User: The target is a ricin B lectin domain-containing protein from Suillus.

Target sequence: MSSLSVLALTPFLSSISSESPPLHCATAMQPGIYKFINRQSGTAMDLAKNDNTSVVGSPPCDNDSTQKWEIAPLGAGHTIRNMRTGAHLSVKGLHRNAAIFAGSFPVAWELRTVKVDHENAEMIEIRWPHTQHTFDLAGYGSSAPGTKVQLMDTHISPIDYRCRLWKPIFIQHILHSVLLERVGEDDETSSTTTINAADVPEGGELVLVTTTTSTTRTVVTKIPK

Starting minibinder: SRPPFTITALEYGNDGQIIAQYGDLSVTVYFEFKSSNKEEKKKERKEAKEFAKDLMEDLLKQQ

Predicted complex (target, then binder):
Amino acid sequence: MSSLSVLALTPFLSSISSESPPLHCATAMQPGIYKFINRQSGTAMDLAKNDNTSVVGSPPCDNDSTQKWEIAPLGAGHTIRNMRTGAHLSVKGLHRNAAIFAGSFPVAWELRTVKVDHENAEMIEIRWPHTQHTFDLAGYGSSAPGTKVQLMDTHISPIDYRCRLWKPIFIQHILHSVLLERVGEDDETSSTTTINAADVPEGGELVLVTTTTSTTRTVVTKIPK
Amino acid sequence: SRPPFTITALEYGNDGQIIAQYGDLSVTVYFEFKSSNKEEKKKERKEAKEFAKDLMEDLLKQQ
Repeated sequence: MSSLSVLALTPFLSSISSESPPLHCATAMQPGIYKFINRQSGTAMDLAKNDNTSVVGSPPCDNDSTQKWEIAPLGAGHTIRNMRTGAHLSVKGLHRNAAIFAGSFPVAWELRTVKVDHENAEMIEIRWPHTQHTFDLAGYGSSAPGTKVQLMDTHISPIDYRCRLWKPIFIQHILHSVLLERVGEDDETSSTTTINAADVPEGGELVLVTTTTSTTRTVVTKIPK
Repeated sequence: SRPPFTITALEYGNDGQIIAQYGDLSVTVYFEFKSSNKEEKKKERKEAKEFAKDLMEDLLKQQ
């Protein structure tokens, strides 16, 4: 049985916005596995191997699953889950310099697509929903390995703001539906294409399933009560 | 030890939302239940409420 579903994100009543919005309304980010490269430093968002908890900037490394993050819809935002440990990005406070850490409780973040330099780059901001608290690579985007990723809401110059912008590099779809076809029964199980981070097998090689409906964007939302 | 703010919980299938409110301040936590078991979901709901409470208390310290 095919169950490709298109879910729409429910827009929130936003708080008072102090910054101009992007040139166009932000589109929902496609679910999948990504690397995030800080626009200022060129370092990757990484889960520190020494504690499996701290979130830092590190030199990019294509072989490090600690630098790979699953983006999956949740409520009006997305969870961000580390591919090495399965832990989800979280915070313990909404204050200046609050550390971003990886924990067991999945919470949603607001991922906002921002176009920079018109047609050259699409970046994202990662914010706590309905707030101005956004991911910030400390030290105005220091390239030093181990630099803390934190929340910030302060006003800074446009050049310095690069430390709060991340380039998403798509690695692969969440391909659980292809794997489900191989597991389903031959005579009764229809192939199903579903994008769901929870169904990705551990340690398996993901097989890319390309949806032929090229104009279809996948938007995941929950139906309100 | 009652907090000075309100906590509202909304659920949609396996997803949940906790809203903490104090005057014009609002903290929203979107969370996902990891278990389908009723007792485990009760614990997760309580964890989500404590998460939202902790964030609101932290925000209130900055006022």

Advisor: All structures and binding effects discussed here are inferred by computation, not measured.

User: What does Y12T+Y30F do to the starting binder?

Advisor: Predicted affinity decreases sharply. On the binder's third strand, Y30 rests against target G75, A76, A108 and P129. F30 keeps the backbone hydrogen bond to A108 and the packing with A108 and P129, but trades G75 and A76 for target H130 as the pose shifts. Binder position 12 has no steady contact either way. The lost Y30 hydroxyl may matter, though neither mutation is isolated. The starting design remains the incumbent.

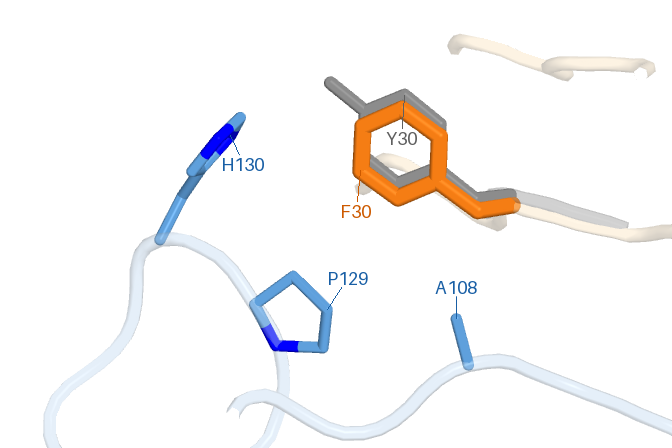
Y30F is shown with the old side chain in gray, the new one in orange, and target A108, P129 and H130 in blue. Here and below, any dashes link polar atoms that lie close in one sampled model; the text goes by what most predictions agree on, which may be fewer bonds.

User: How about K34Y+A48L?

Advisor: This mutant is expected to be a much weaker binder and is dropped. In the incumbent, loop residue K34 hydrogen-bonds to the target's S104 backbone and lies against P106, while A48, on the binder's helix, meets target F105. The mutant cannot be placed reliably on the target, so its contacts offer no explanation.

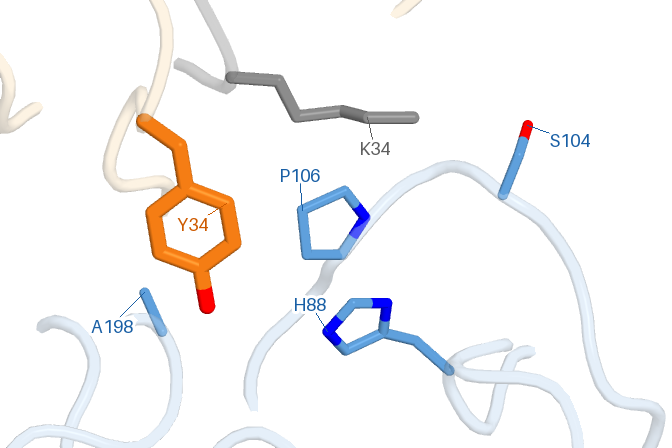
K34Y is overlaid on the incumbent's pose, with target H88, S104, P106 and A198.

User: What happens with D15Q+K34R?

Advisor: The predicted effect is positive, and this becomes the incumbent. On the binder's second strand, Q15 retains contact with target L74 and adds a hydrogen bond to the G75 backbone. Binder R34 preserves the lysine's interactions with target S104 and P106 and also reaches F105. Glutamine can donate a hydrogen bond where aspartate cannot, and arginine's flat, charged end suits aromatic rings, so either could help. The pose shifts, and binder L55 loses target K92.

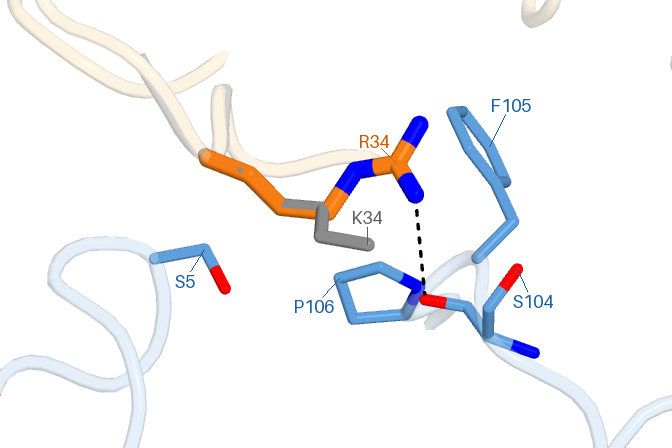
K34R appears beside target S5, S104, F105 and P106.

User: And L10R?

Advisor: It is predicted to boost binding and is carried forward. Neither side chain at this first-strand position contacts the target steadily. The pose shifts, however, and binder E32 gains a backbone-to-backbone hydrogen bond with target P106, so the benefit may be indirect.

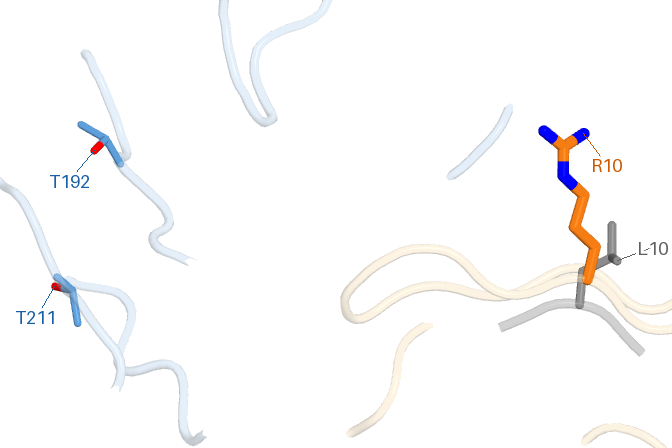
L10R is shown with target T192 and T211.

User: What does F51L+L55Y do?

Advisor: It is predicted to diminish binding greatly, so the incumbent stays. On the incumbent's helix, F51 sits against target V107 and W128, and L55 against target K92, G93, L94 and W128. Shrinking one side chain while enlarging the other could disrupt this largely hydrophobic fit, but the mutant has no dependable pose to confirm that.

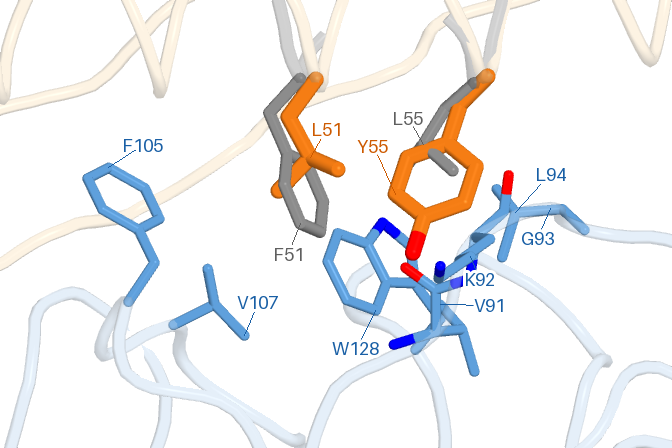
F51L+L55Y is overlaid on the incumbent's pose near target K92, G93, L94, V107 and W128.

User: What about R34Y alone?

Advisor: Predicted affinity decreases, and R34 is retained. Tyrosine still lies against target F105 and P106 but loses arginine's hydrogen bond and packing with S104. The shifted pose brings binder K38 against target D187, apparently without compensating. This suggests that the loop benefits from a polar link to target S104.

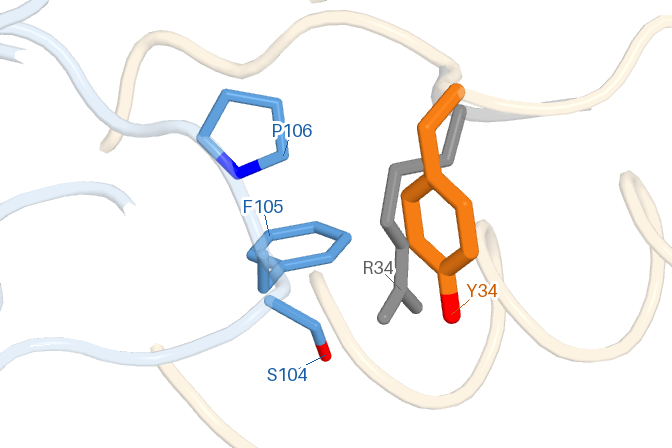
R34Y is drawn with target S104, F105 and P106.

User: How does Y12R+E44D fare?

Advisor: The mutant is expected to be a stronger binder and takes over as incumbent. Binder Y12 only grazes target G75, whereas R12 grazes target E188 in the shifted pose. On the binder's helix, the shorter D44 settles against target F105, which E44 hardly reaches. Charge attraction at position 12 or a closer fit at 44 could contribute, but their effects cannot be separated.

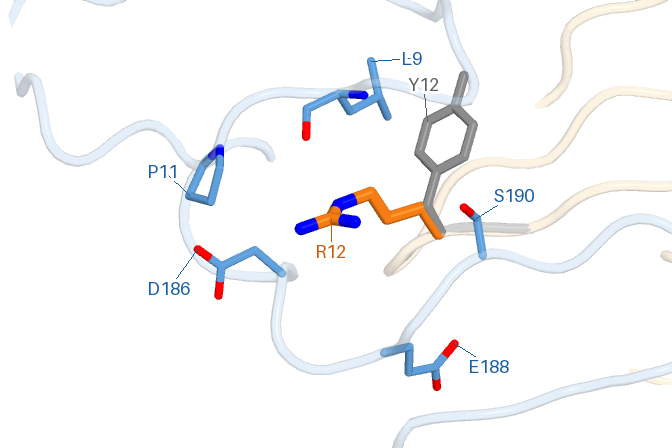
Y12R appears with target L9, P11, D186, E188 and S190.

User: What is the effect of V27I?

Advisor: Predicted affinity is essentially unchanged, so V27 stays. Both side chains contact target L94 from the binder's third strand. With the larger isoleucine, the pose shifts and binder L59 loses its own contact with L94, so the extra bulk seems to add no net packing.

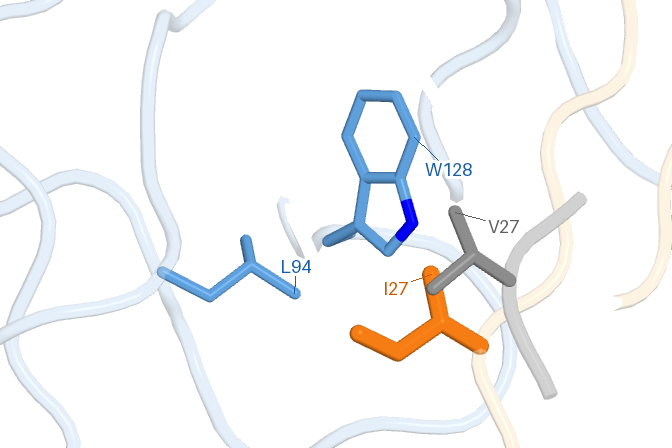
V27I is shown beside target L94 and W128.

User: And R2Q+R45I?

Advisor: The predicted effect is strongly negative, and the incumbent stands. Binder R2, in a loop, only brushes target K225, and Q2 has no steady contact. Neither does binder helix position 45, before or after. The mutant adopts a different pose, but these sparse contacts do not explain the loss.

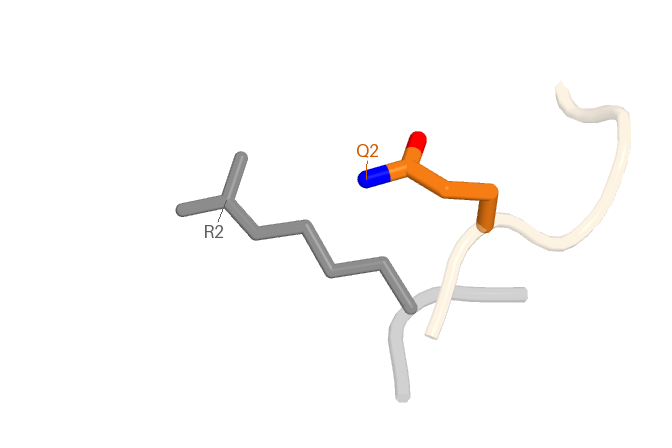
R2Q is shown with no target residue near enough to draw.

User: What does P4G+T6I give?

Advisor: The predicted effect is neutral, and neither mutation is kept. The original binder residues have no steady contacts. G4, in the loop, grazes target L4, while I6, on the first strand, grazes target L4, V220 and T221. In the shifted pose, binder F5, I7 and A9 form backbone hydrogen bonds with target I223, T221 and V219, respectively. This resembles strand pairing, yet brings no predicted gain.

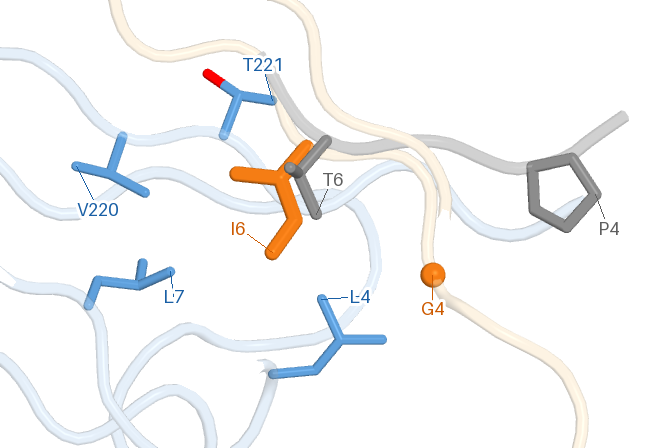
P4G+T6I is drawn with target L4, L7, V220 and T221.

User: How about I7L+F51L?

Advisor: It is expected to bind about as well as the incumbent, which stays. Binder position 7 loses faint contacts with target T193 and I195. Binder L51 only skims target S90, V91, K92, V107 and W128, replacing firmer packing by F51. As the pose shifts, binder D58 gains interactions with target L94 and H95, while binder V27, T28 and Q62 lose packing. Tolerance of F51L here points to L55Y, or the combination, as the earlier problem, although the backgrounds differ.

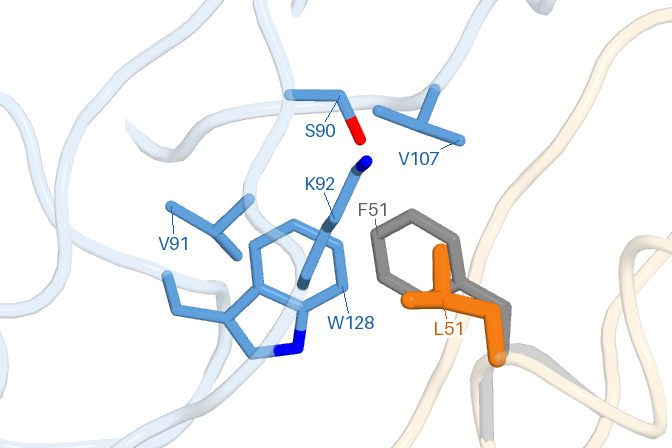
F51L appears among target S90, V91, K92, V107 and W128.

User: What happens with P4G+I7V?

Advisor: Predicted affinity holds roughly level, leaving the incumbent in place. Binder position 4 has no steady contact either way, and V7 gives up isoleucine's light touch on target T193 and I195 as the pose shifts. Those glancing contacts appear dispensable.

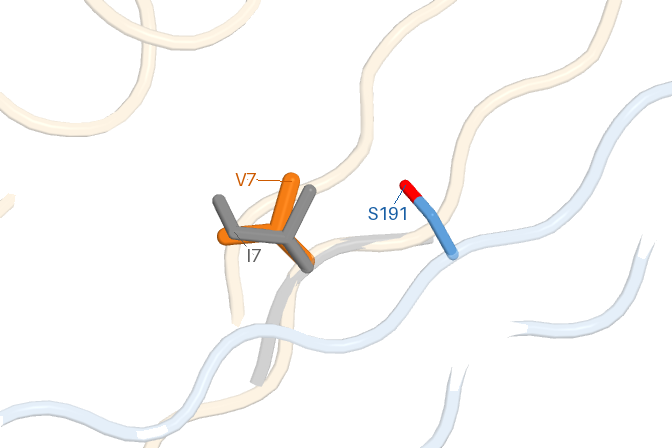
I7V is shown with target S191.

User: And Q17E+A48M?

Advisor: The pair is predicted to leave binding much the same and is not adopted. On the binder's second strand, E17 loses a faint contact with target V6. Binder M48 meets target F105 as alanine does. In the shifted pose, binder D58 gains a hydrogen bond to the target's H95 backbone, while binder F51 loses target V107. Position 48 seems to accommodate a longer, flexible side chain, so size alone there is unlikely to explain K34Y+A48L.

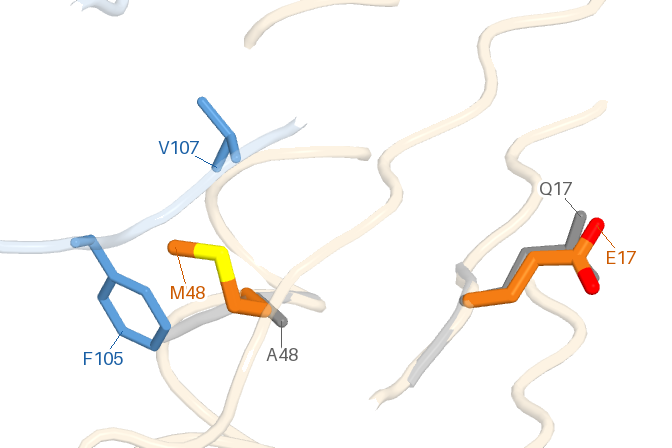
Q17E+A48M is drawn with target F105 and V107.

User: What does I7V+E32A do?

Advisor: The predicted effect is negligible, and the incumbent is unchanged. On the binder's third strand, A32 loses glutamate's salt bridge and packing with target R182, but keeps contact with L74 and P106, including the backbone hydrogen bond to P106. The pose shifts, binder V7 gains a backbone hydrogen bond with target T193, and binder V27 loses target L94. The salt bridge looks optional, although the new bond could mask its loss.

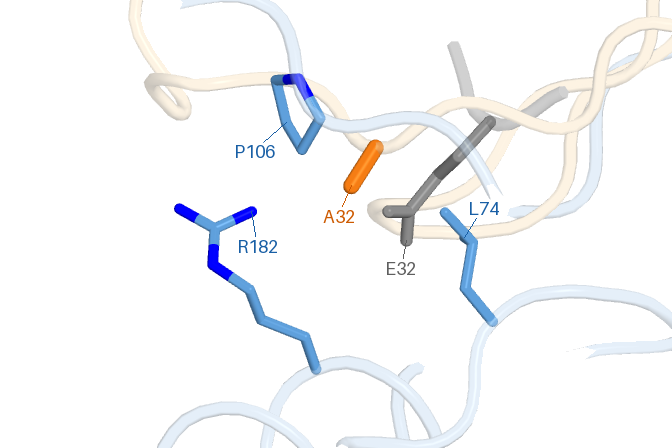
E32A appears beside target L74, P106 and R182.

User: How does R12Y+F51Y compare?

Advisor: Predicted affinity is about the same, so it is not carried forward. Binder Y51 keeps the aromatic packing against target V107 and W128 and adds hydrogen bonds to S90 and the V91 backbone, with a shift in pose. Binder Y12 loses arginine's slight contact with target E188. A gain at 51 might offset a loss at 12, or both mutations might be neutral.

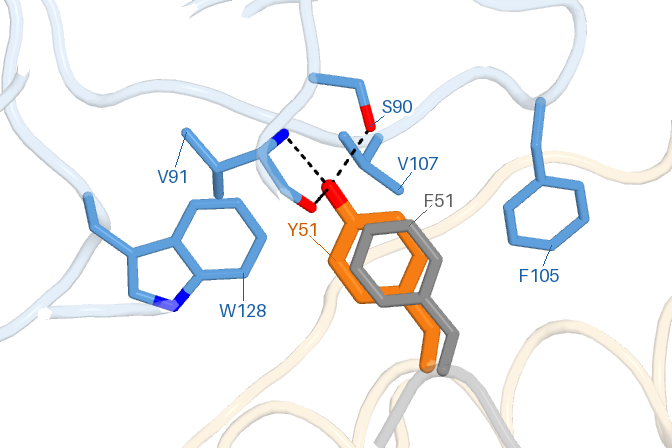
F51Y is shown with target S90, V91, F105, V107 and W128.

User: Which design is best overall?

Advisor: The incumbent carrying L10R+Y12R+D15Q+K34R+E44D. It is expected to be a much stronger binder than the starting design, and its interface is predicted with confidence.

Final sequence: SRPPFTITARERGNQGQIIAQYGDLSVTVYFEFRSSNKEEKKKDRKEAKEFAKDLMEDLLKQQ

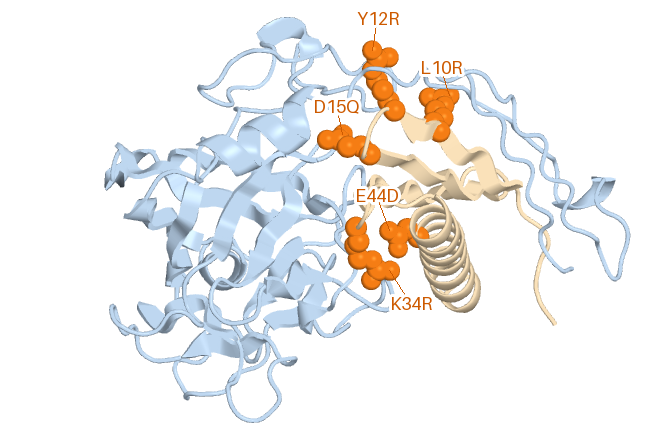
The final complex shows the target in pale blue and the binder in pale orange, with side chains that differ from the start as orange spheres.

User: What does this target want from a binder?

Advisor: The predictions favor a strand and a helix that together cover target L94, F105, V107 and W128. Along the strand, binder T28, Y30 and E32 make backbone hydrogen bonds with target W128, A108 and P106, respectively, while binder V27, V29 and F31 supply hydrophobic packing. Tyrosine looks preferable at 30, where it also hydrogen-bonds to target H130 in the final model.

On the helix, the favored design places hydrophobic F51, L55 and L59 over the target's V107, W128 and L94 patch, with polar D58 and Q62 bonding to the L94 backbone and contacting H95. Binder D44, E47 and A48 gather around target F105.

Around this core, the predictions favor the hydrogen-bond donors Q15 and R34, which reach target G75 and S104. They also favor R10, which rests against target L7 in the final model, and R12 together with D44. Binder positions 7, 27, 32, 48 and 51 tolerate some variation, and extra hydrogen bonds do not always raise predicted affinity.

The predictions argue against tyrosine at 34 and against Y12T+Y30F, F51L+L55Y and R2Q+R45I. That last pair warns that even residues with little target contact are not necessarily free to change.